The target is a DUF2288 domain-containing protein from Gammaproteobacteria.

Target sequence: MSDSVDPNELNKAKLNLETAKIAWDDLQRYFASGHLLAVAPGLDIVTVAHSISIDDKAVVEGWLNEKKLGPVSDDQARNWHDQKADLWAVVVRPWVLVQDRN

Starting minibinder: SSLREQKEEVREKGHQILHKQMLPEMMELLGEVMEAPGLSEKEKKRVWDKKAKKIKKKYDKKFKKYDREVDKAFQ

Structure prediction before any mutation:
């Protein structure tokens, strides 16, 4: 039959193509300008990026209300700075989405 | 651990390196567009769409070139 591709495998392939690890020092500018959104560790960052890109307001509002998606706090930014953290990141205009998988 | 598995590991590692190069270019473009004075949101979207497409095409060529080099090395 057709090649049965698990939607999770599609999202994993997209992660490998669109997402990379980057140092906090290179993200700090986007934190300062208010363009950084944090994605909770249990959520697939590529799925979030896709939902934002297609303007799926209901799903995105759900994640915001559940605190699975949201702005980076000053405390979290300080912690990432102090730890010299590397984060997974992907760009979805006007946002840079970030995820700490540690 | 067949040669096929080793080939795919090398391919994936090179792709990861290329994405680590591509991400900063995409981020630099975002900052440039968002900080541009005098552009409306509609104009920012147009500039973003055009320039982001060029970056993605540049890296698509790099991915294809790398894949050819891997294929040659493992023939």
């Amino acid at each position: 039959m057709s090649d049965s591709v698990d939607p999770n495998e599609l999202n994993k392939a997209k992660l490998n193509l669109e997402t990379a690890k980057i140092a906090w020092d290179d993200l700090q500018r986007y934190f300062a300008s208010g363009h950084l959104l944090a994605v909770a560790p249990g959520l697939d960052i590529v799925t979030v990026a896709h939902s934002i890109s297609i303007d799926d307001k209901a799903v995105v509002e759900g994640w915001l209300n559940e605190k699975k998606l949201g702005p980076v706090s000053d405390d979290q930014a300080r912690n990432w700075h102090d730890q010299k953290a590397d984060l997974w990141a992907v760009v979805v205009r006007p946002w840079v989405l970030v995820q700490d998988r540690n | 651990s067949s040669l096929r598995e080793q080939k795919e590991e090398v391919r994936e590692k090179g792709h990861q390196i290329l994405h680590k190069q591509m991400l900063p270019e995409m981020m630099e473009l975002l900052g440039e567009v968002m900080e541009a004075p005098g552009l409306s949101e509609k104009e920012k979207k147009r500039v973003w769409d055009k320039k982001a497409k060029k970056i993605k095409k540049k890296y698509d060529k790099k991915f294809k070139k790398y894949d050819r080099e891997v294929d040659k090395a493992f023939q």

All structures and effects reported here come from a model's assessment of the interface, not from measurement.

## Variant 1: M27Y, W48E

With M27Y and W48E in the binder, predicted binding weakens sharply. In the starting design, which is the parent, M27 rests against target I22, L27 and Y30, and W48 against target V91 and R93. The variant cannot be placed reliably. A rigid ring may fit position 27 poorly, and glutamate gives up tryptophan's broad packing surface.

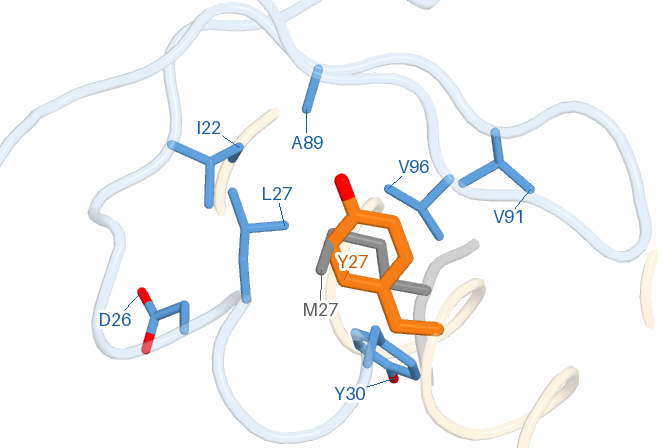
M27Y near target I22, L27 and Y30, with the old side chain gray, the new one orange and target residues blue. Each close-up shows one of several predicted models, with close polar atoms joined by dashes; the text follows the consensus of the predictions, so the two can differ.

## Variant 2: L30F, W48D

Against the parent, L30F and W48D are predicted to make a much poorer binder. Binder L30 and W48 both touch target V91 and R93 in the parent, while the variant's pose is uncertain. A short, charged aspartate probably covers that patch badly, though the two mutations are not separated.

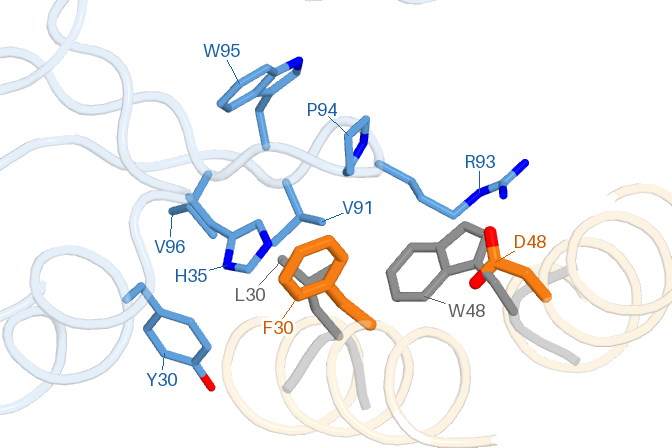
L30F and W48D beside target Y30, V91, R93 and P94.

## Variant 3: L23E, M27F

Once L23E and M27F are introduced, the binder is expected to bind more weakly. The parent's L23 sits on target A20, I22 and A89, a nonpolar patch where burying a carboxylate would likely be costly. No dependable structure of the variant is available to check this.

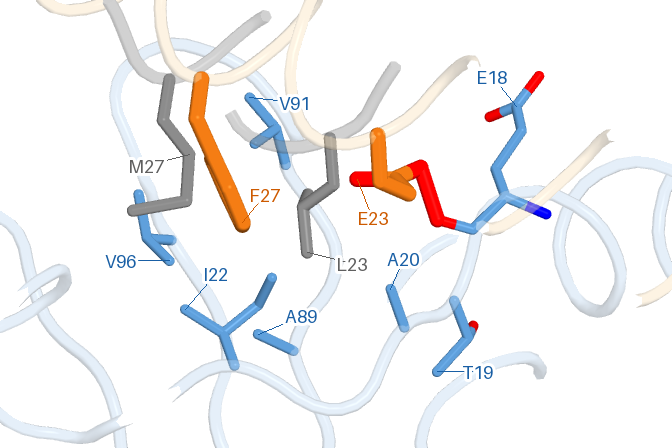
L23E and M27F near target A20, I22, A89 and V91.

## Variant 4: E12R, L23R

Relative to the parent, E12R and L23R make the modelled interaction far weaker. No clear binding mode remains. Binder E12 has no consistent contact to lose, so suspicion falls on position 23, whose nonpolar surroundings seem to suit neither charge.

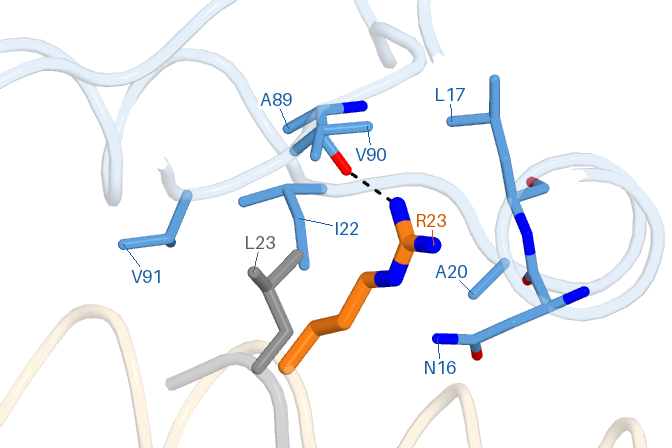
L23R beside target A20, I22 and A89.

## Variant 5: M27F, W48Y

When M27F and W48Y enter the parent, predicted binding declines steeply. Both replacements offer nonpolar surface, yet the binder's placement becomes uncertain. Shape may matter: methionine can bend between target I22, L27 and Y30, and tryptophan offers target V91 and R93 a wider face than tyrosine.

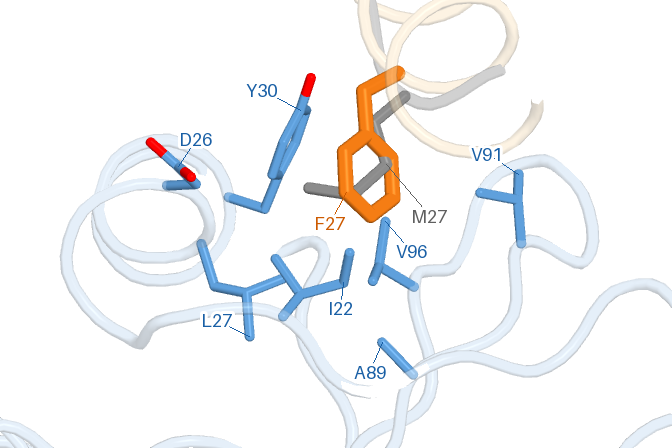
M27F among target I22, L27 and Y30.

## Variant 6: E12V, L30K

Owing to E12V and L30K, the computed complex weakens greatly. The parent's L30 lies among target Y30, V91, R93 and P94. Lysine would plausibly bury a positive charge next to that arginine, although the variant yields no trustworthy pose.

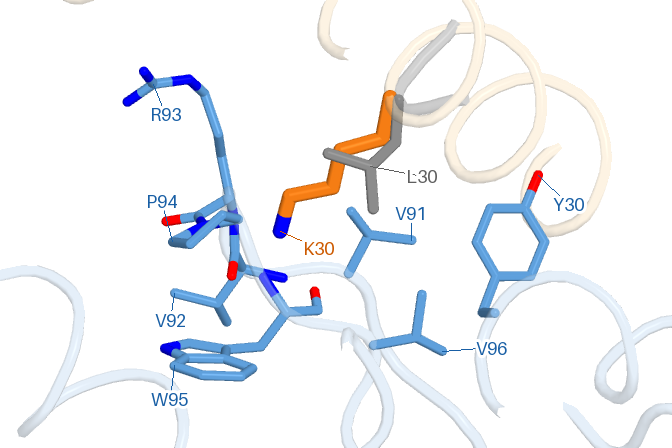
L30K laid onto the parent's pose, near target Y30, V91, R93 and P94.

## Variant 7: M22L, M34E

With M22L and M34E, predicted binding improves greatly. Binder L22 reaches target E18, where methionine has no steady contact. Binder M34 touches only target H35, whereas E34 also meets R93 and P94 and forms a salt bridge with the arginine. Charge pairing and added packing may both contribute. This variant becomes the parent.

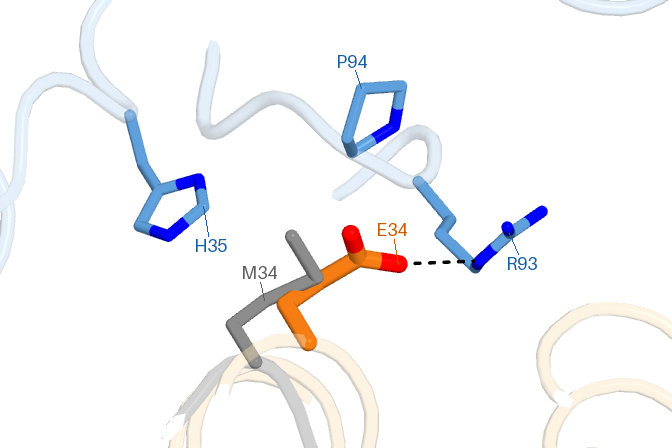
M34E beside target H35, R93 and P94.

## Variant 8: M27W, E34Q

Against the new parent, M27W and E34Q are predicted to leave a far poorer binder. Its position on the target is unresolved. Tryptophan may be too bulky for the space between target I22, L27, Y30 and V91, and neutral glutamine cannot keep the salt bridge to target R93.

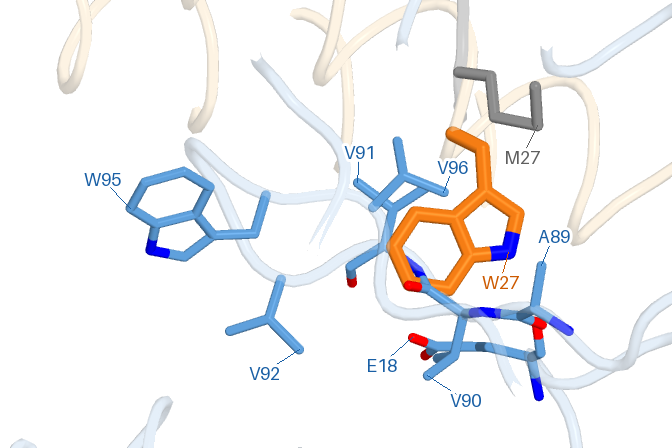
M27W laid onto the parent's pose, with target A89, V91 and V96.

## Variant 9: K20Y, E34R

Once K20Y and E34R are introduced, modelled binding becomes much weaker. The parent's K20 only grazes target A20 and K21, but its E34 pairs with target R93. Repulsion between arginines is a likely cause, though the variant has no reliable pose to show it.

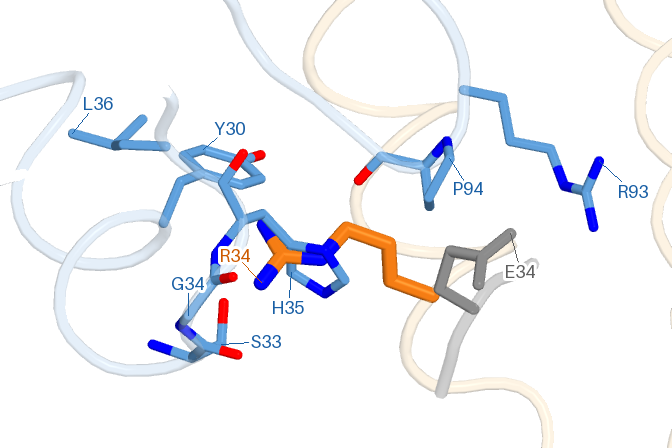
E34R laid onto the parent's pose, near target H35, R93 and P94.

## Variant 10: L30F, W48Y

Relative to the parent, L30F and W48Y make the predicted interaction much weaker. Binder F30 keeps leucine's contacts with target V91, R93 and P94 and adds Y30, H35 and V96. However, binder Y48 retains only target R93, and binder M26 also leaves target V91. Thinner coverage of that valine may outweigh the gains.

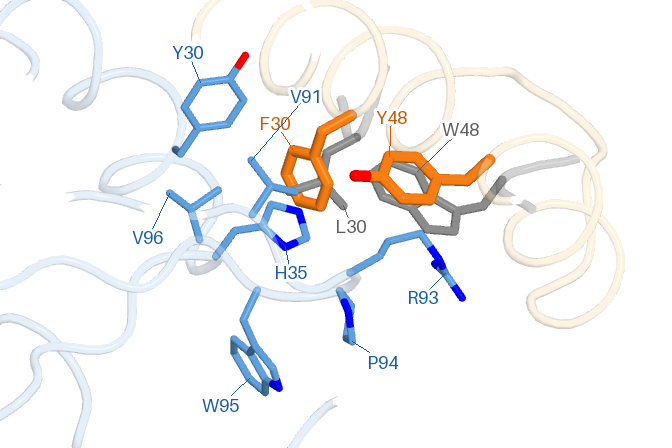
L30F and W48Y with target Y30, H35, V91 and R93.

## Variant 11: L22M, W48F

When L22M and W48F are introduced, computed binding declines. Binder M22 still touches target E18, and F48 still meets target V91 and R93, so the contacts do not explain the drop. The smaller ring may simply cover less of the same surface.

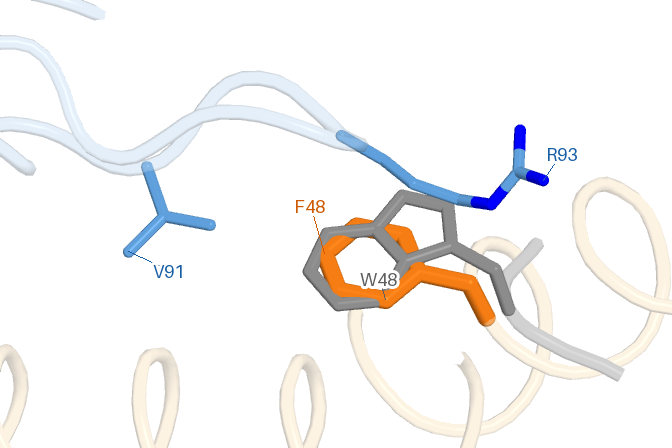
W48F beside target V91 and R93.

## Variant 12: D49E, A73L

Owing to D49E and A73L, the complex is predicted to weaken. Both positions lie on the binder's second helix, and neither has a lasting target contact before or after mutation. The interface offers no explanation.

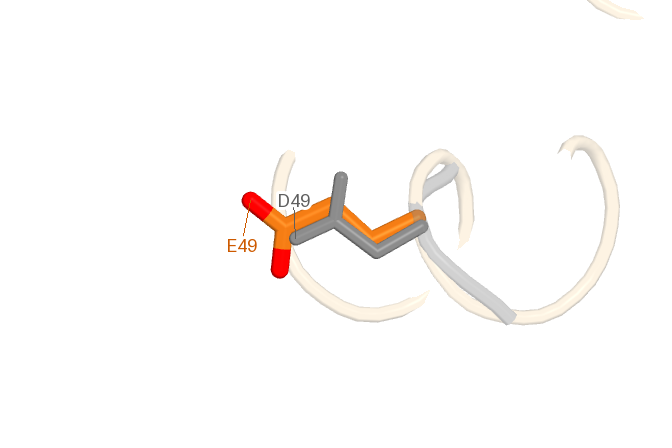
D49E, with no target residue close enough to draw.

## Variant 13: L30F, K56Q

With L30F and K56Q, modelled binding weakens. Binder F30 again spreads over more of the target, now including W95. On the second helix, Q56 hydrogen-bonds to target E18 where K56 forms a salt bridge, and the bridge from binder E28 to target R29 also disappears. The lost charge pairs may account for the decline.

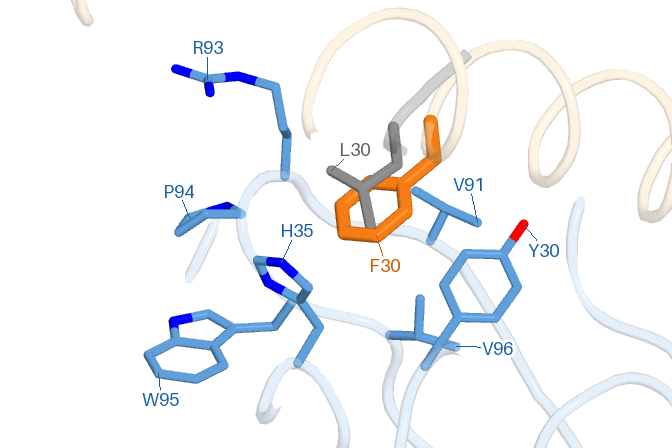
L30F among target Y30, H35, R93 and W95.

## Variant 14: L23F, E28M

Against the parent, L23F and E28M are predicted to give a much poorer binder. Binder F23 leaves target A20 and V90 for L27, V91 and V96, while binder M27 loses target I22 and L27, suggesting that the ring crowds its neighbour. Binder M28 also forfeits the salt bridge to target R29.

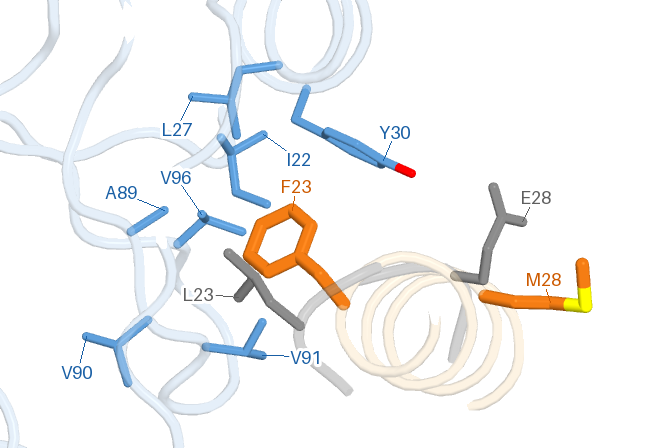
L23F and E28M with target I22, L27, A89 and V91.

## Variant 15: L23M, L30F

Once L23M and L30F are introduced, expected binding becomes far weaker. Binder M23 adds target V91 to leucine's contacts, and F30 makes its wider set. Yet binder M26 loses target V91, and M27 again loses target I22 and L27. Extra contacts apparently fail to offset disturbed packing nearby.

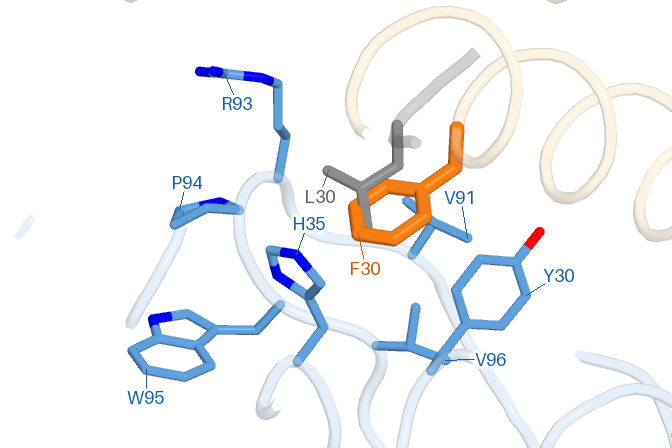
L30F near target Y30, V91, P94 and V96.

## Variant 16: L22V, M27V

Relative to the parent, L22V and M27V make the computed interaction weaker. Binder V22 still touches target E18. Binder V27 keeps target L27 and Y30, including the backbone hydrogen bond, but loses I22 and V91, probably because valine is too short. The salt bridge from binder E28 to target R29 goes too.

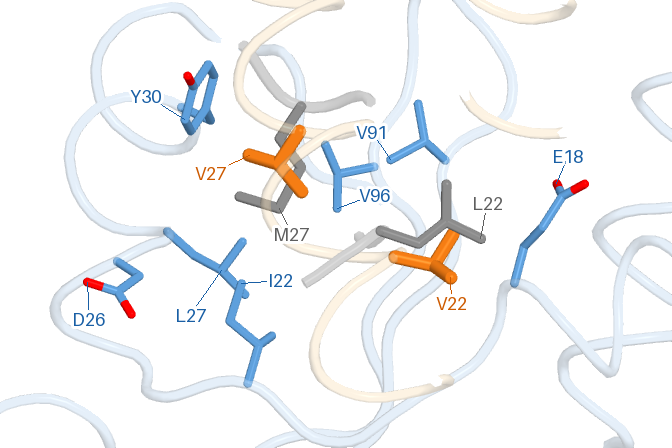
L22V and M27V with target E18, I22, L27 and Y30.

## Variant 17: H19K, L30F

When H19K and L30F enter the parent, predicted binding improves. Binder K19 stays against target L17 but lacks histidine's hydrogen bond to its backbone. Binder F30 adds target Y30, H35, W95 and V96, and F63 gains target L17, while binder M26 and E34 lose target V91 and P94 respectively. The ring's wider packing may pay off when binder L23, W48 and K56 are intact, but neither mutation is tested alone. Both are kept.

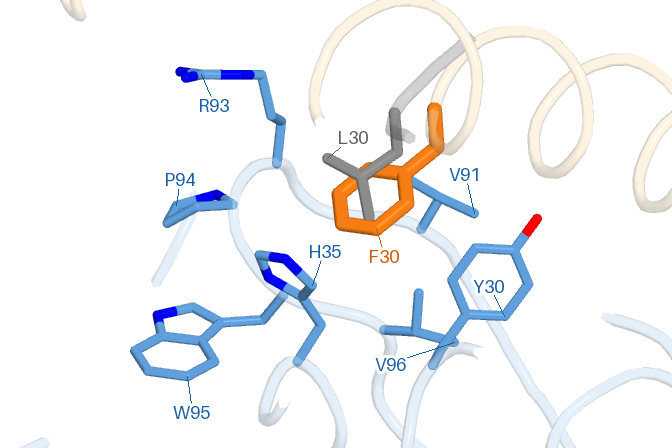
L30F among target Y30, H35, V91, R93, P94, W95 and V96.

## What the target wants

Variant 17 is the best design overall. It carries H19K, M22L, L30F and M34E, and is predicted to bind far better than the start.

Final sequence: SSLREQKEEVREKGHQILKKQLLPEMMELFGEVEEAPGLSEKEKKRVWDKKAKKIKKKYDKKFKKYDREVDKAFQ

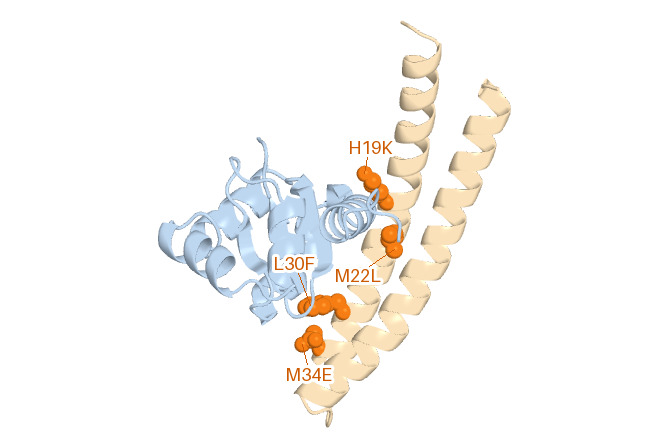
The final complex, with the target pale blue, the binder pale orange and side chains that differ from the start as orange spheres.

The predictions favor a closely fitted nonpolar core on the binder's first helix: leucine at 23 for target A20, I22 and A89, and flexible methionine at 27 for target I22, L27 and Y30. Position 30 needs a hydrophobic side chain for the patch around target V91 and P94. Phenylalanine reaches further there than leucine, though it comes out ahead only alongside H19K. On the second helix, tryptophan at 48 is preferred over target V91 and R93.

Around this core, the favored design pairs charges: binder E34 and E41 with target R93, binder E35 with target R29, and binder K56 with target E18. Binder K19, L22 and F63 add packing at target L17 and E18.

The predictions argue against charges at binder positions 23, 30 or 48, aromatic rings at 23 or 27, methionine at 23, a short side chain at 27, smaller rings at 48, and removing or reversing the charge pairs. Because every variant carries two mutations, these preferences for single positions remain inferences.